# An antibody Fv against a NifU C-terminal domain

Our starting design is an antibody Fv modeled against the NIF system FeS cluster assembly NifU C-terminal domain-containing protein from Chloroflexota.

The target: MREKVEEVLRKIRPSLGGTAVALIDFNEGIVKVKILTSSCAAGVPKDMALEILEDQLKEEVPEVKEVIAE

The starting Fv: VH: EVQLVESGGGVVQPGRSLRLSCAASGFDSKFYVMHWVRQAPGKGPEWVAVIDSVFDYTHSADSVKGRFTISRDNSFNTLYLQMNSLGPEDTAVYYCARSGYYDLDDLSYVYLRFWGQGTLVTVSS VL: QSVLTQPPSVSGAPGQRVTISCTGSSSNIGAGSYVHWYQQLPGRAPKLLIFDNNKRASGVPDRFSGSKSGTSASLAITGLQTEDEAYYYCQSADLSTLQLVFGGGTKVTVL

Predicted starting complex, target first:
């Protein structure tokens, strides 16, 4: 399960620009991520990155119920 | 609910120009990768162009390069396809579509999850 | 002249198994590019069916399955039902042209 979540994160990173995402934890359907924005590079805003990740994770990883940010 | 609605199709003479629109709803298309795909009658789909989610970088199929331009207006959540120098080979139903992914260095996993219903462009004299 | 080659039609009786081939080249499927499949009902837009060779999109019944080997891919429909009568398209990416590429489509007819 964790490996499937990390695969989605790898695939989506180019679409987020300068916004970085790291997996913190995946437990009981809850994916926790750290989202880091850069003042030096344009990227998807943190709240939008979270929405995009949740949408894509739910499509590709049926076990995902929710994505939250640390 | 994600919804994509194309418009602007019609009958045009060869050599003319046409601009297609795709109204997006249920999501903010500025932050998603958007595509145009066309389908000639009785044929399979043909990918036309993509615009990325951050820098609005664009890439087009070789068959339309230099003639077609993808763009968007984030104020109206709308995607466009400007089509110049149209010929009979451009006759098709044109769809806008959304993918979750795009990476020019690795297109191998890119698929089109959401499609509109299409708008017909006929190039005929 | 679709980049990926599919048979123009296949048919089967209800309950039977049909397969649809999708043949590419060394610059797309043979280079390791994934294959995705779409179903298109008459007058409708294509709808994602299979992604990443063999993964079913949300809501797709388990009678649909995909596989890939070498330069080719296959979609199988088991327990064929009347609502499966549609056009089916494969899609991949061509790494030499850096474009998404599609098959010409296969009409599935339920007898």
């Amino acid at each position: 399960m964790r490996e499937k979540v990390e695969e989605v994160l790898r695939k989506i990173r180019p679409s987020l620009g300068g916004t970085a995402v790291a997996l913190i934890d995946f437990n009981e359907g809850i994916v926790k991520v750290k989202i880091l924005t850069s003042s030096c590079a344009a990227g998807v805003p943190k709240d939008m990155a979270l929405e995009i990740l949740e949408d894509q994770l739910k499509e590709e990883v049926p076990e995902v119920k929710e994505v939250i940010a640390e | 609910e994600v919804q994509l609605v194309e418009s602007g199709g019609g009958v045009v003479q060869p050599g003319r120009s046409l601009r297609l629109s795709c109204a997006a709803s249920g999501f903010d298309s500025k932050f998603y990768v958007m595509h145009w795909v066309r389908q000639a009658p009785g044929k399979g789909p043909e990918w036309v162009a993509v615009i990325d989610s951050v820098f609005d970088y664009t890439h087009s199929a070789d068959s339309v390069k230099g003639r077609f331009t993808i763009s968007r207006d984030n104020s109206f959540n709308t995607l466009y396809l400007q089509m110049n120098s149209l010929g009979p080979e451009d006759t098709a139903v044109y769809y806008c579509a959304r993918s979750g992914y795009y990476d020019l260095d690795d297109l191998s996993y890119v698929y089109l999850r959401f499609w509109g219903q299409g708008t017909l462009v006929t190039v005929s004299s | 002249q679709s980049v990926l080659t599919q048979p123009p039609s296949v048919s089967g009786a209800p309950g039977q198994r049909v397969t649809i081939s999708c043949t590419g080249s060394s610059s797309n499927i043979g280079a390791g590019s994934y294959v995705h499949w779409y179903q298109q009902l008459p007058g409708r837009a294509p709808k994602l069916l299979i992604f990443d060779n063999n993964k079913r999109a949300s809501g797709v019944p388990d009678r649909f399955s995909g596989s890939k080997s070498g330069t080719s891919a296959s979609l199988a429909i088991t327990g064929l039902q009347t609502e499966d009568e549609a056009y089916y398209y494969c899609q991949s990416a061509d790494l030499s042209t850096l474009q998404l590429v599609f098959g010409g489509g296969t009409k599935v007819t339920v007898l």

Binder residues are marked VH or VL and numbered sequentially along each chain; all others are the target's. Every structure here is a model, and every verdict on binding is computed rather than measured.

CDR-H3 lies across two target helices, reaching K11, I12 and P14 on one and D55, Q56, E59 and E60 on the other. CDR-H1 covers a hydrophobic patch around M48, CDR-H2 reaches S15 and the loops beside it, and VL sits near K11 and E60.

## The heavy-chain loops

Round 1 tries VH D28G+G100Q. The aspartate grazes target M48, while the glycine lies lightly against I12, S15 and Q56. The pair is predicted to bind far worse, and the model cannot place it reliably. Glutamine may crowd the interface, but the two mutations cannot be separated.

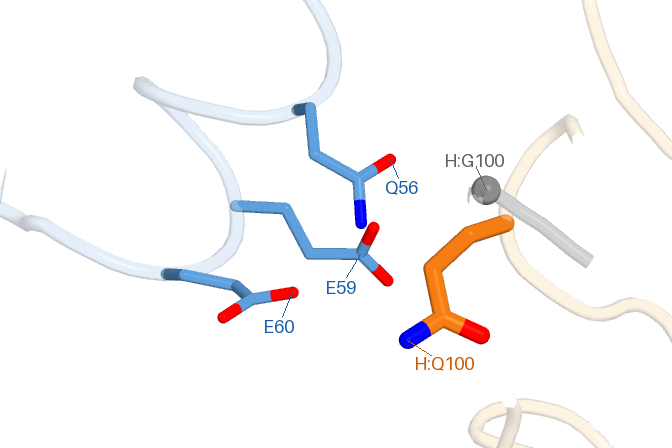
VH G100Q near target Q56, E59 and E60, with the old side chain gray, the new one orange and target residues blue. Only one of the repeated predictions is pictured each time, with dashes for its possible hydrogen bonds; the text goes by what most predictions agree on, which may be fewer bonds.

Round 2 is VH Y101F. This tyrosine rests against target K11, I12, Q56 and E60, hydrogen-bonding to the last two. Predicted binding is far worse, with no dependable pose. Phenylalanine lacks only the hydroxyl, so those hydrogen bonds probably matter.

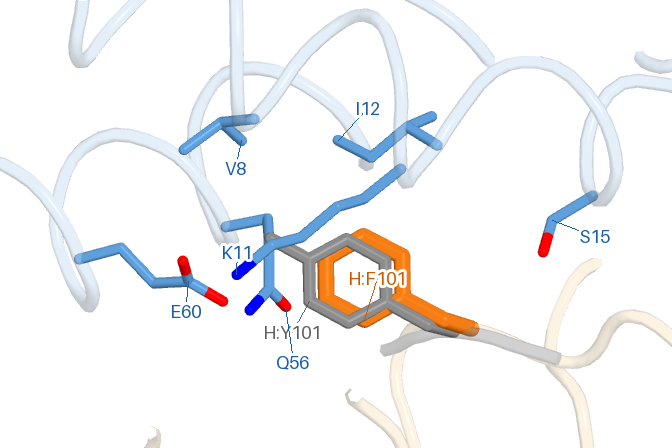
VH Y101F among target V8, K11, I12, S15, Q56 and E60.

In round 3, VH F31M+V33L replaces a ring covering target V44, P45 and M48 and a valine that brushes S15. The variant is predicted to bind far worse. Its position is uncertain, and either the lost ring or the bulkier leucine could be responsible.

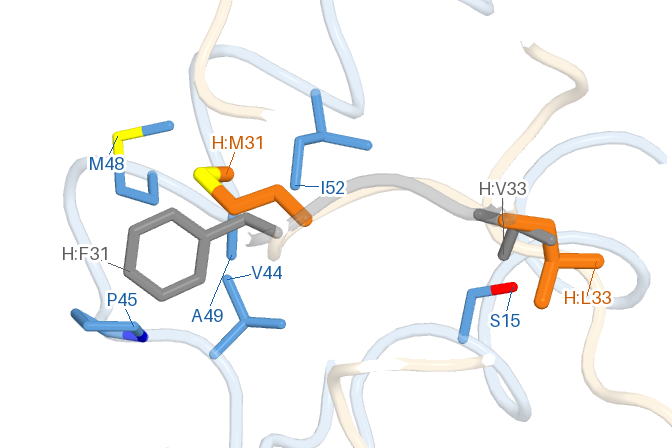
VH F31M+V33L, overlaid on the earlier pose, with target S15, V44, P45, M48, A49 and I52.

Round 4, VH D103L, changes an aspartate lying against target P14. The prediction is far worse binding, without a settled pose. Leucine might seem a natural partner for proline, and the contacts do not explain the result.

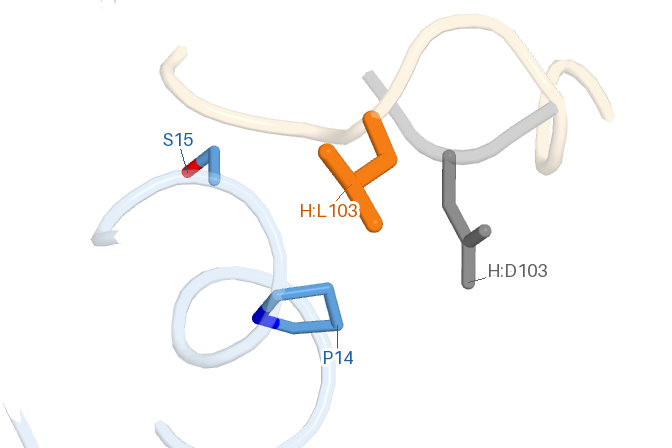
VH D103L beside target P14 and S15.

## The light-chain edge and the heavy-chain aromatics

Round 5 brings VL F51Q, at a framework ring that leans on target E60. It is predicted to bind far worse, and no clear arrangement emerges. A flexible amide may be a poor substitute for a flat surface.

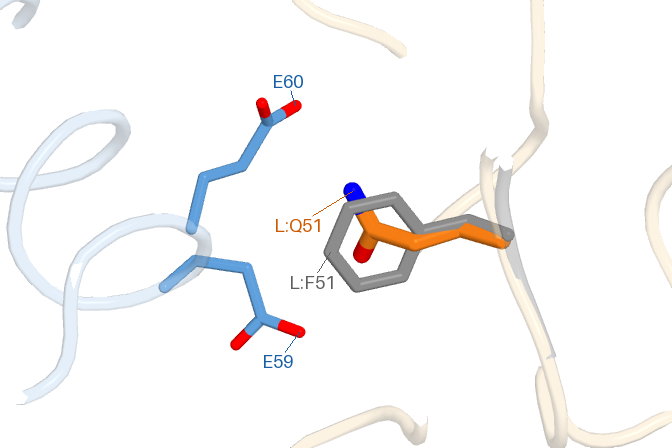
VL F51Q, overlaid on the earlier pose, near target E59 and E60.

Round 6 combines VH F55I+VL F51K, replacing rings that touch target A42 and E60, respectively. Binding is predicted to be far worse, and the docking is uncertain. Lysine offers a complementary charge, but that evidently is not enough to carry this pair.

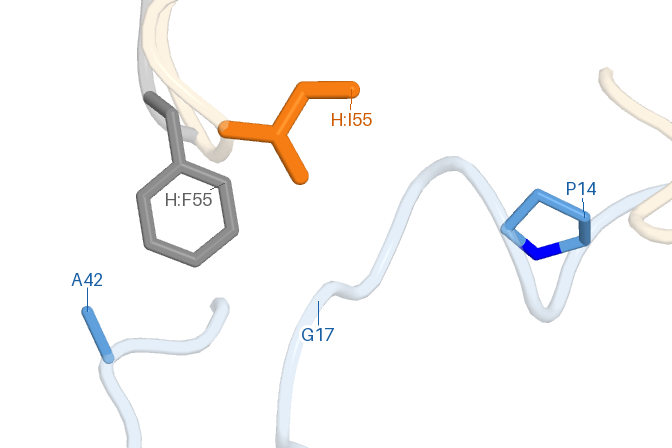
VH F55I, overlaid on the earlier pose, with target P14, G17 and A42.

Round 7 tests VH F31L+Y109S. The phenylalanine covers target V44, P45 and M48, and the tyrosine lies along K11. This variant also is predicted to bind far worse and cannot be positioned with confidence. Both mutations shrink a contact surface, so either could be costly.

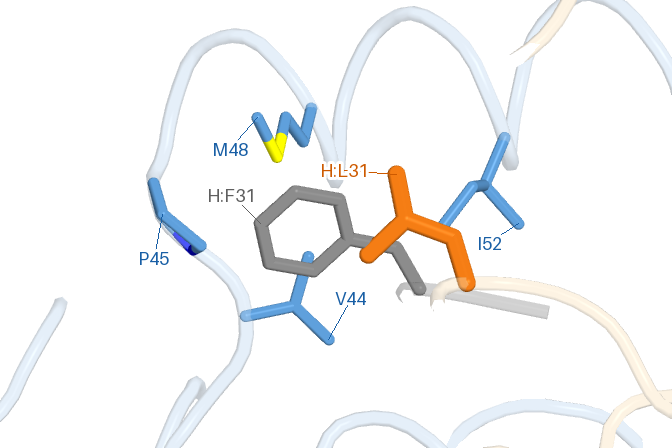
VH F31L facing target V44, P45, M48 and I52.

For round 8 we have VH Y111R+VL D52Y. The tyrosine hydrogen-bonds to target Q56 and E60; the aspartate pairs with K11 but sits near the like charges of E7 and E60. The model predicts far worse binding and gives no trustworthy pose. Losing those polar partners may outweigh any relief from repulsion.

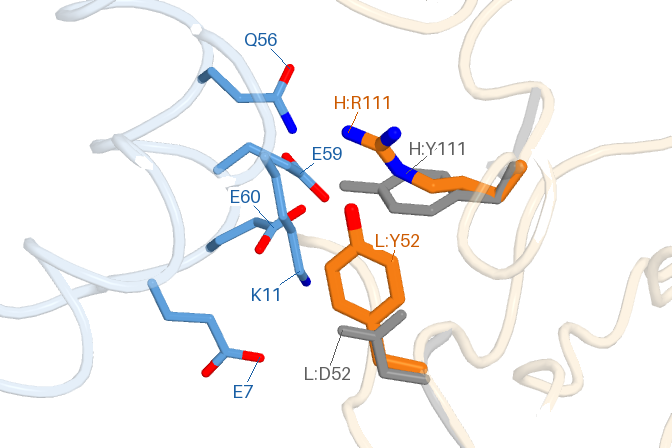
VL D52Y and VH Y111R, overlaid on the earlier pose, with target E7, K11, Q56, E59 and E60.

## Around target S15, Q56 and E60

Round 9 makes VH F55R+Y102W. The phenylalanine touches target A42, and the tyrosine's backbone hydrogen-bonds to S15. The pair is predicted to bind better and becomes the working design. The arginine finds no lasting partner, the tryptophan only skims P14 and S15, and VL D52 is no longer close to target E7. Less repulsion might help, but the contacts explain little, and neither mutation can take the credit alone.

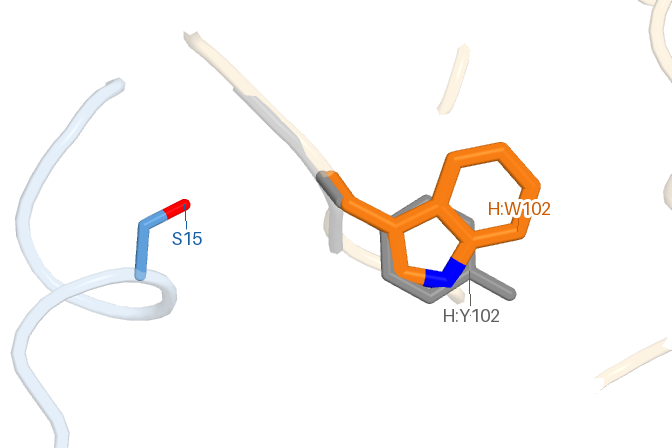
VH Y102W beside target S15.

Round 10 applies VH Y101F to this background, again removing the hydroxyl that bonds to target Q56 and E60. It is predicted to bind far worse than the working design. This time we can see the ring keeping its neighbors while the hydrogen bonds vanish, which points to the hydroxyl.

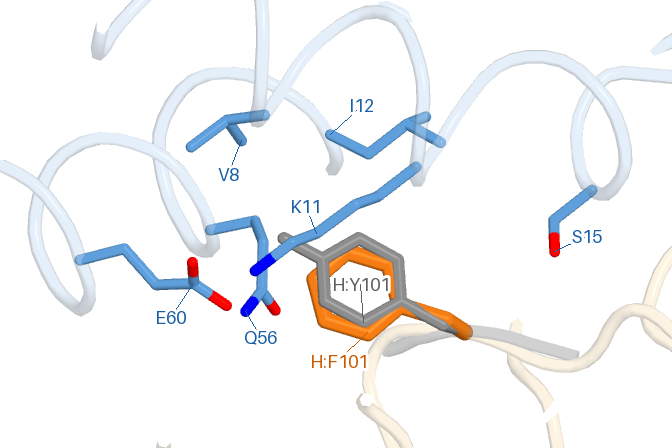
VH Y101F with target V8, K11, I12, S15, Q56 and E60.

Round 11, VL F51H, revisits the ring against target E60. Predicted binding is about the same, so phenylalanine stays. Histidine keeps the contact, suggesting that a flat ring supplies something the glutamine and lysine variants lacked, although those had an earlier background.

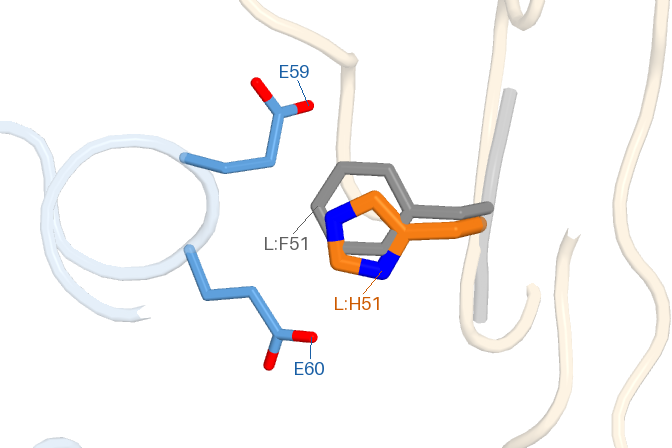
VL F51H next to target E59 and E60.

Round 12 is VH G100A, at the glycine lightly touching target I12, S15 and Q56. It is predicted to bind better, and we carry it forward. Alanine nestles against Q56 and bonds through its backbone to S15. Backbone hydrogen bonds also appear from VH W102 to target S15 and from VL S58 to target E59. A methyl group probably fills a small gap and steadies the loop, where round 1's glutamine may have been too large.

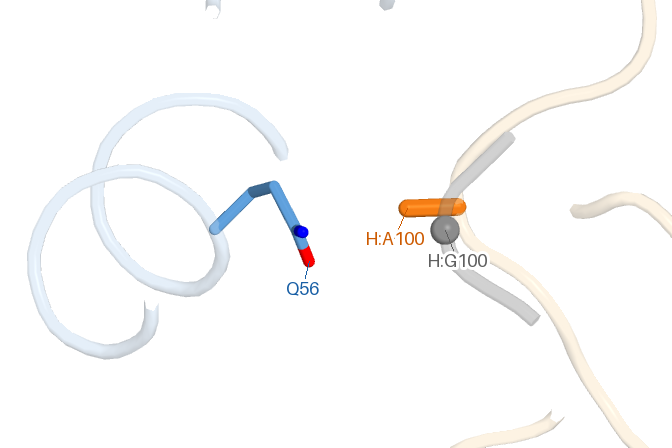
VH G100A against target Q56.

## The CDR2 loops and the center of the site

Round 13 tries VH R55M, where the arginine now rests against target G17. The prediction is essentially unchanged, and arginine is retained. Methionine makes no persistent contact, while VH V54 shifts from target A42, G43 and V44 toward S15 and G17. The arginine's charge appears dispensable.

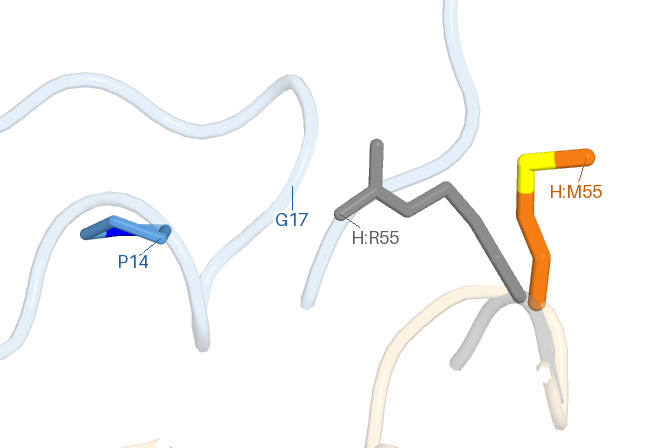
VH R55M near target P14 and G17.

In round 14, VL A57R replaces an alanine that just reaches target E59. The variant is predicted to bind better and takes over as the working design. Arginine forms a salt bridge with E59, and VH R113 gains a hydrogen bond to target Q56, although VL S58 loses its bonds to E59. A long, positive side chain plausibly suits this acidic edge.

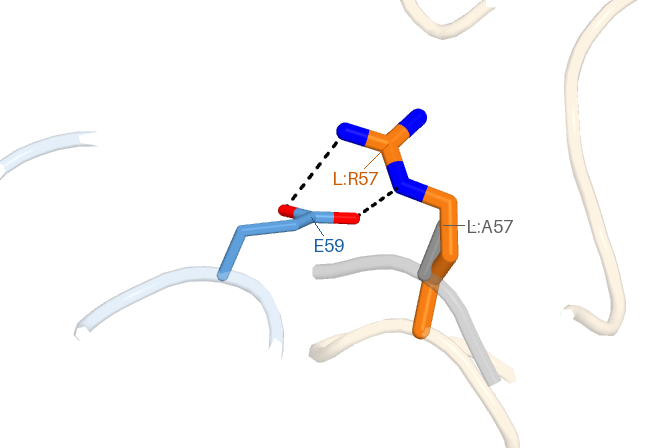
VL A57R beside target E59.

Round 15 returns to VH Y101F and the tyrosine bonded to target Q56 and E60. It is predicted to bind worse, though less drastically than before. The ring stays in place, but its hydrogen bonds go, as does the one from VH A100 to target S15. The surrounding gains may cushion the loss without replacing the hydroxyl.

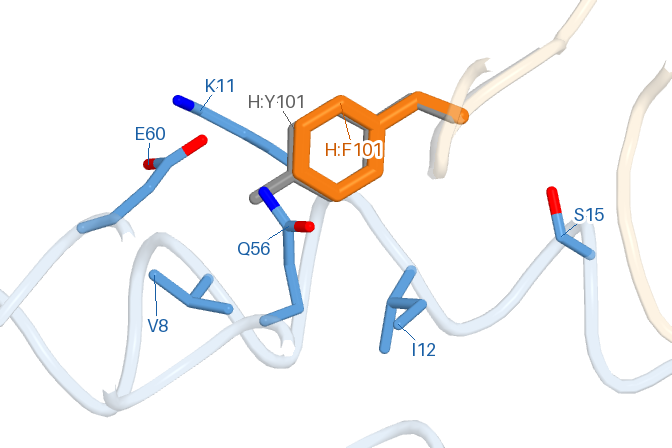
VH Y101F surrounded by target V8, K11, I12, S15, Q56 and E60.

Round 16, VH D52P, alters an aspartate in glancing contact with target S15. Predicted binding holds about level, and the mutation is not kept. Proline has no consistent partner, and VH V54 loses touch with target A42, so both lost contacts seem minor.

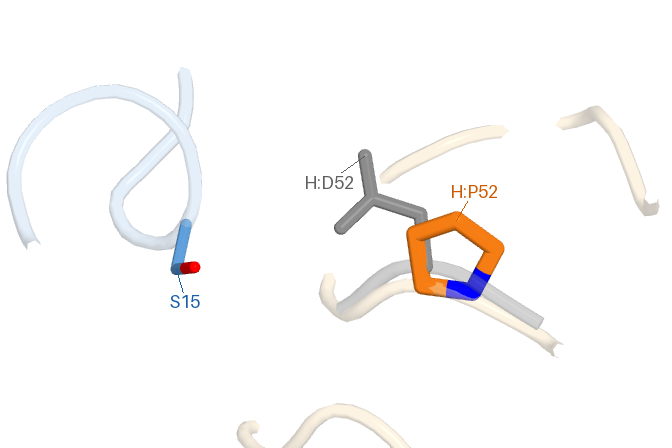
VH D52P near target S15.

## The whole interface

The best design is the one from round 14, carrying VH F55R+G100A+Y102W and VL A57R. It is predicted to bind far better than the start, with a confidently modeled interface.

Its sequence: VH: EVQLVESGGGVVQPGRSLRLSCAASGFDSKFYVMHWVRQAPGKGPEWVAVIDSVRDYTHSADSVKGRFTISRDNSFNTLYLQMNSLGPEDTAVYYCARSAYWDLDDLSYVYLRFWGQGTLVTVSS VL: QSVLTQPPSVSGAPGQRVTISCTGSSSNIGAGSYVHWYQQLPGRAPKLLIFDNNKRRSGVPDRFSGSKSGTSASLAITGLQTEDEAYYYCQSADLSTLQLVFGGGTKVTVL

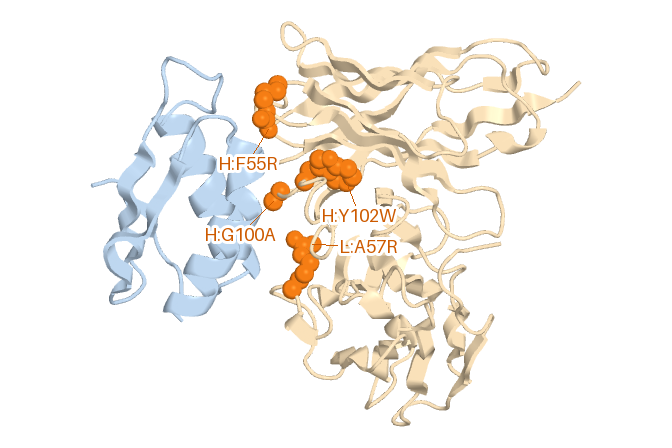
The final complex, with the target pale blue, the binder pale orange and side chains that differ from the start as orange spheres.

So what does this target want? Most clearly, the predictions favor tyrosine at VH 101, its ring against target K11 and I12 and its hydroxyl reaching Q56 and E60. Beside it they favor a small alanine at VH 100, in a loop whose backbone bonds to target S15. Positive charge suits target D55 and E59, supplied by VH R98, VH R113 and the added VL R57. VL 51 appears to need a flat ring, while VH 52 and 55 show some tolerance.

With less certainty, since they changed only in pairs, the predictions favor VH W102, the aromatics VH F31, Y109 and Y111, and VL D52 opposite target K11. They argue against removing the VH Y101 hydroxyl, putting leucine at VH 103 or glutamine at VL 51, and probably against a long side chain at VH 100.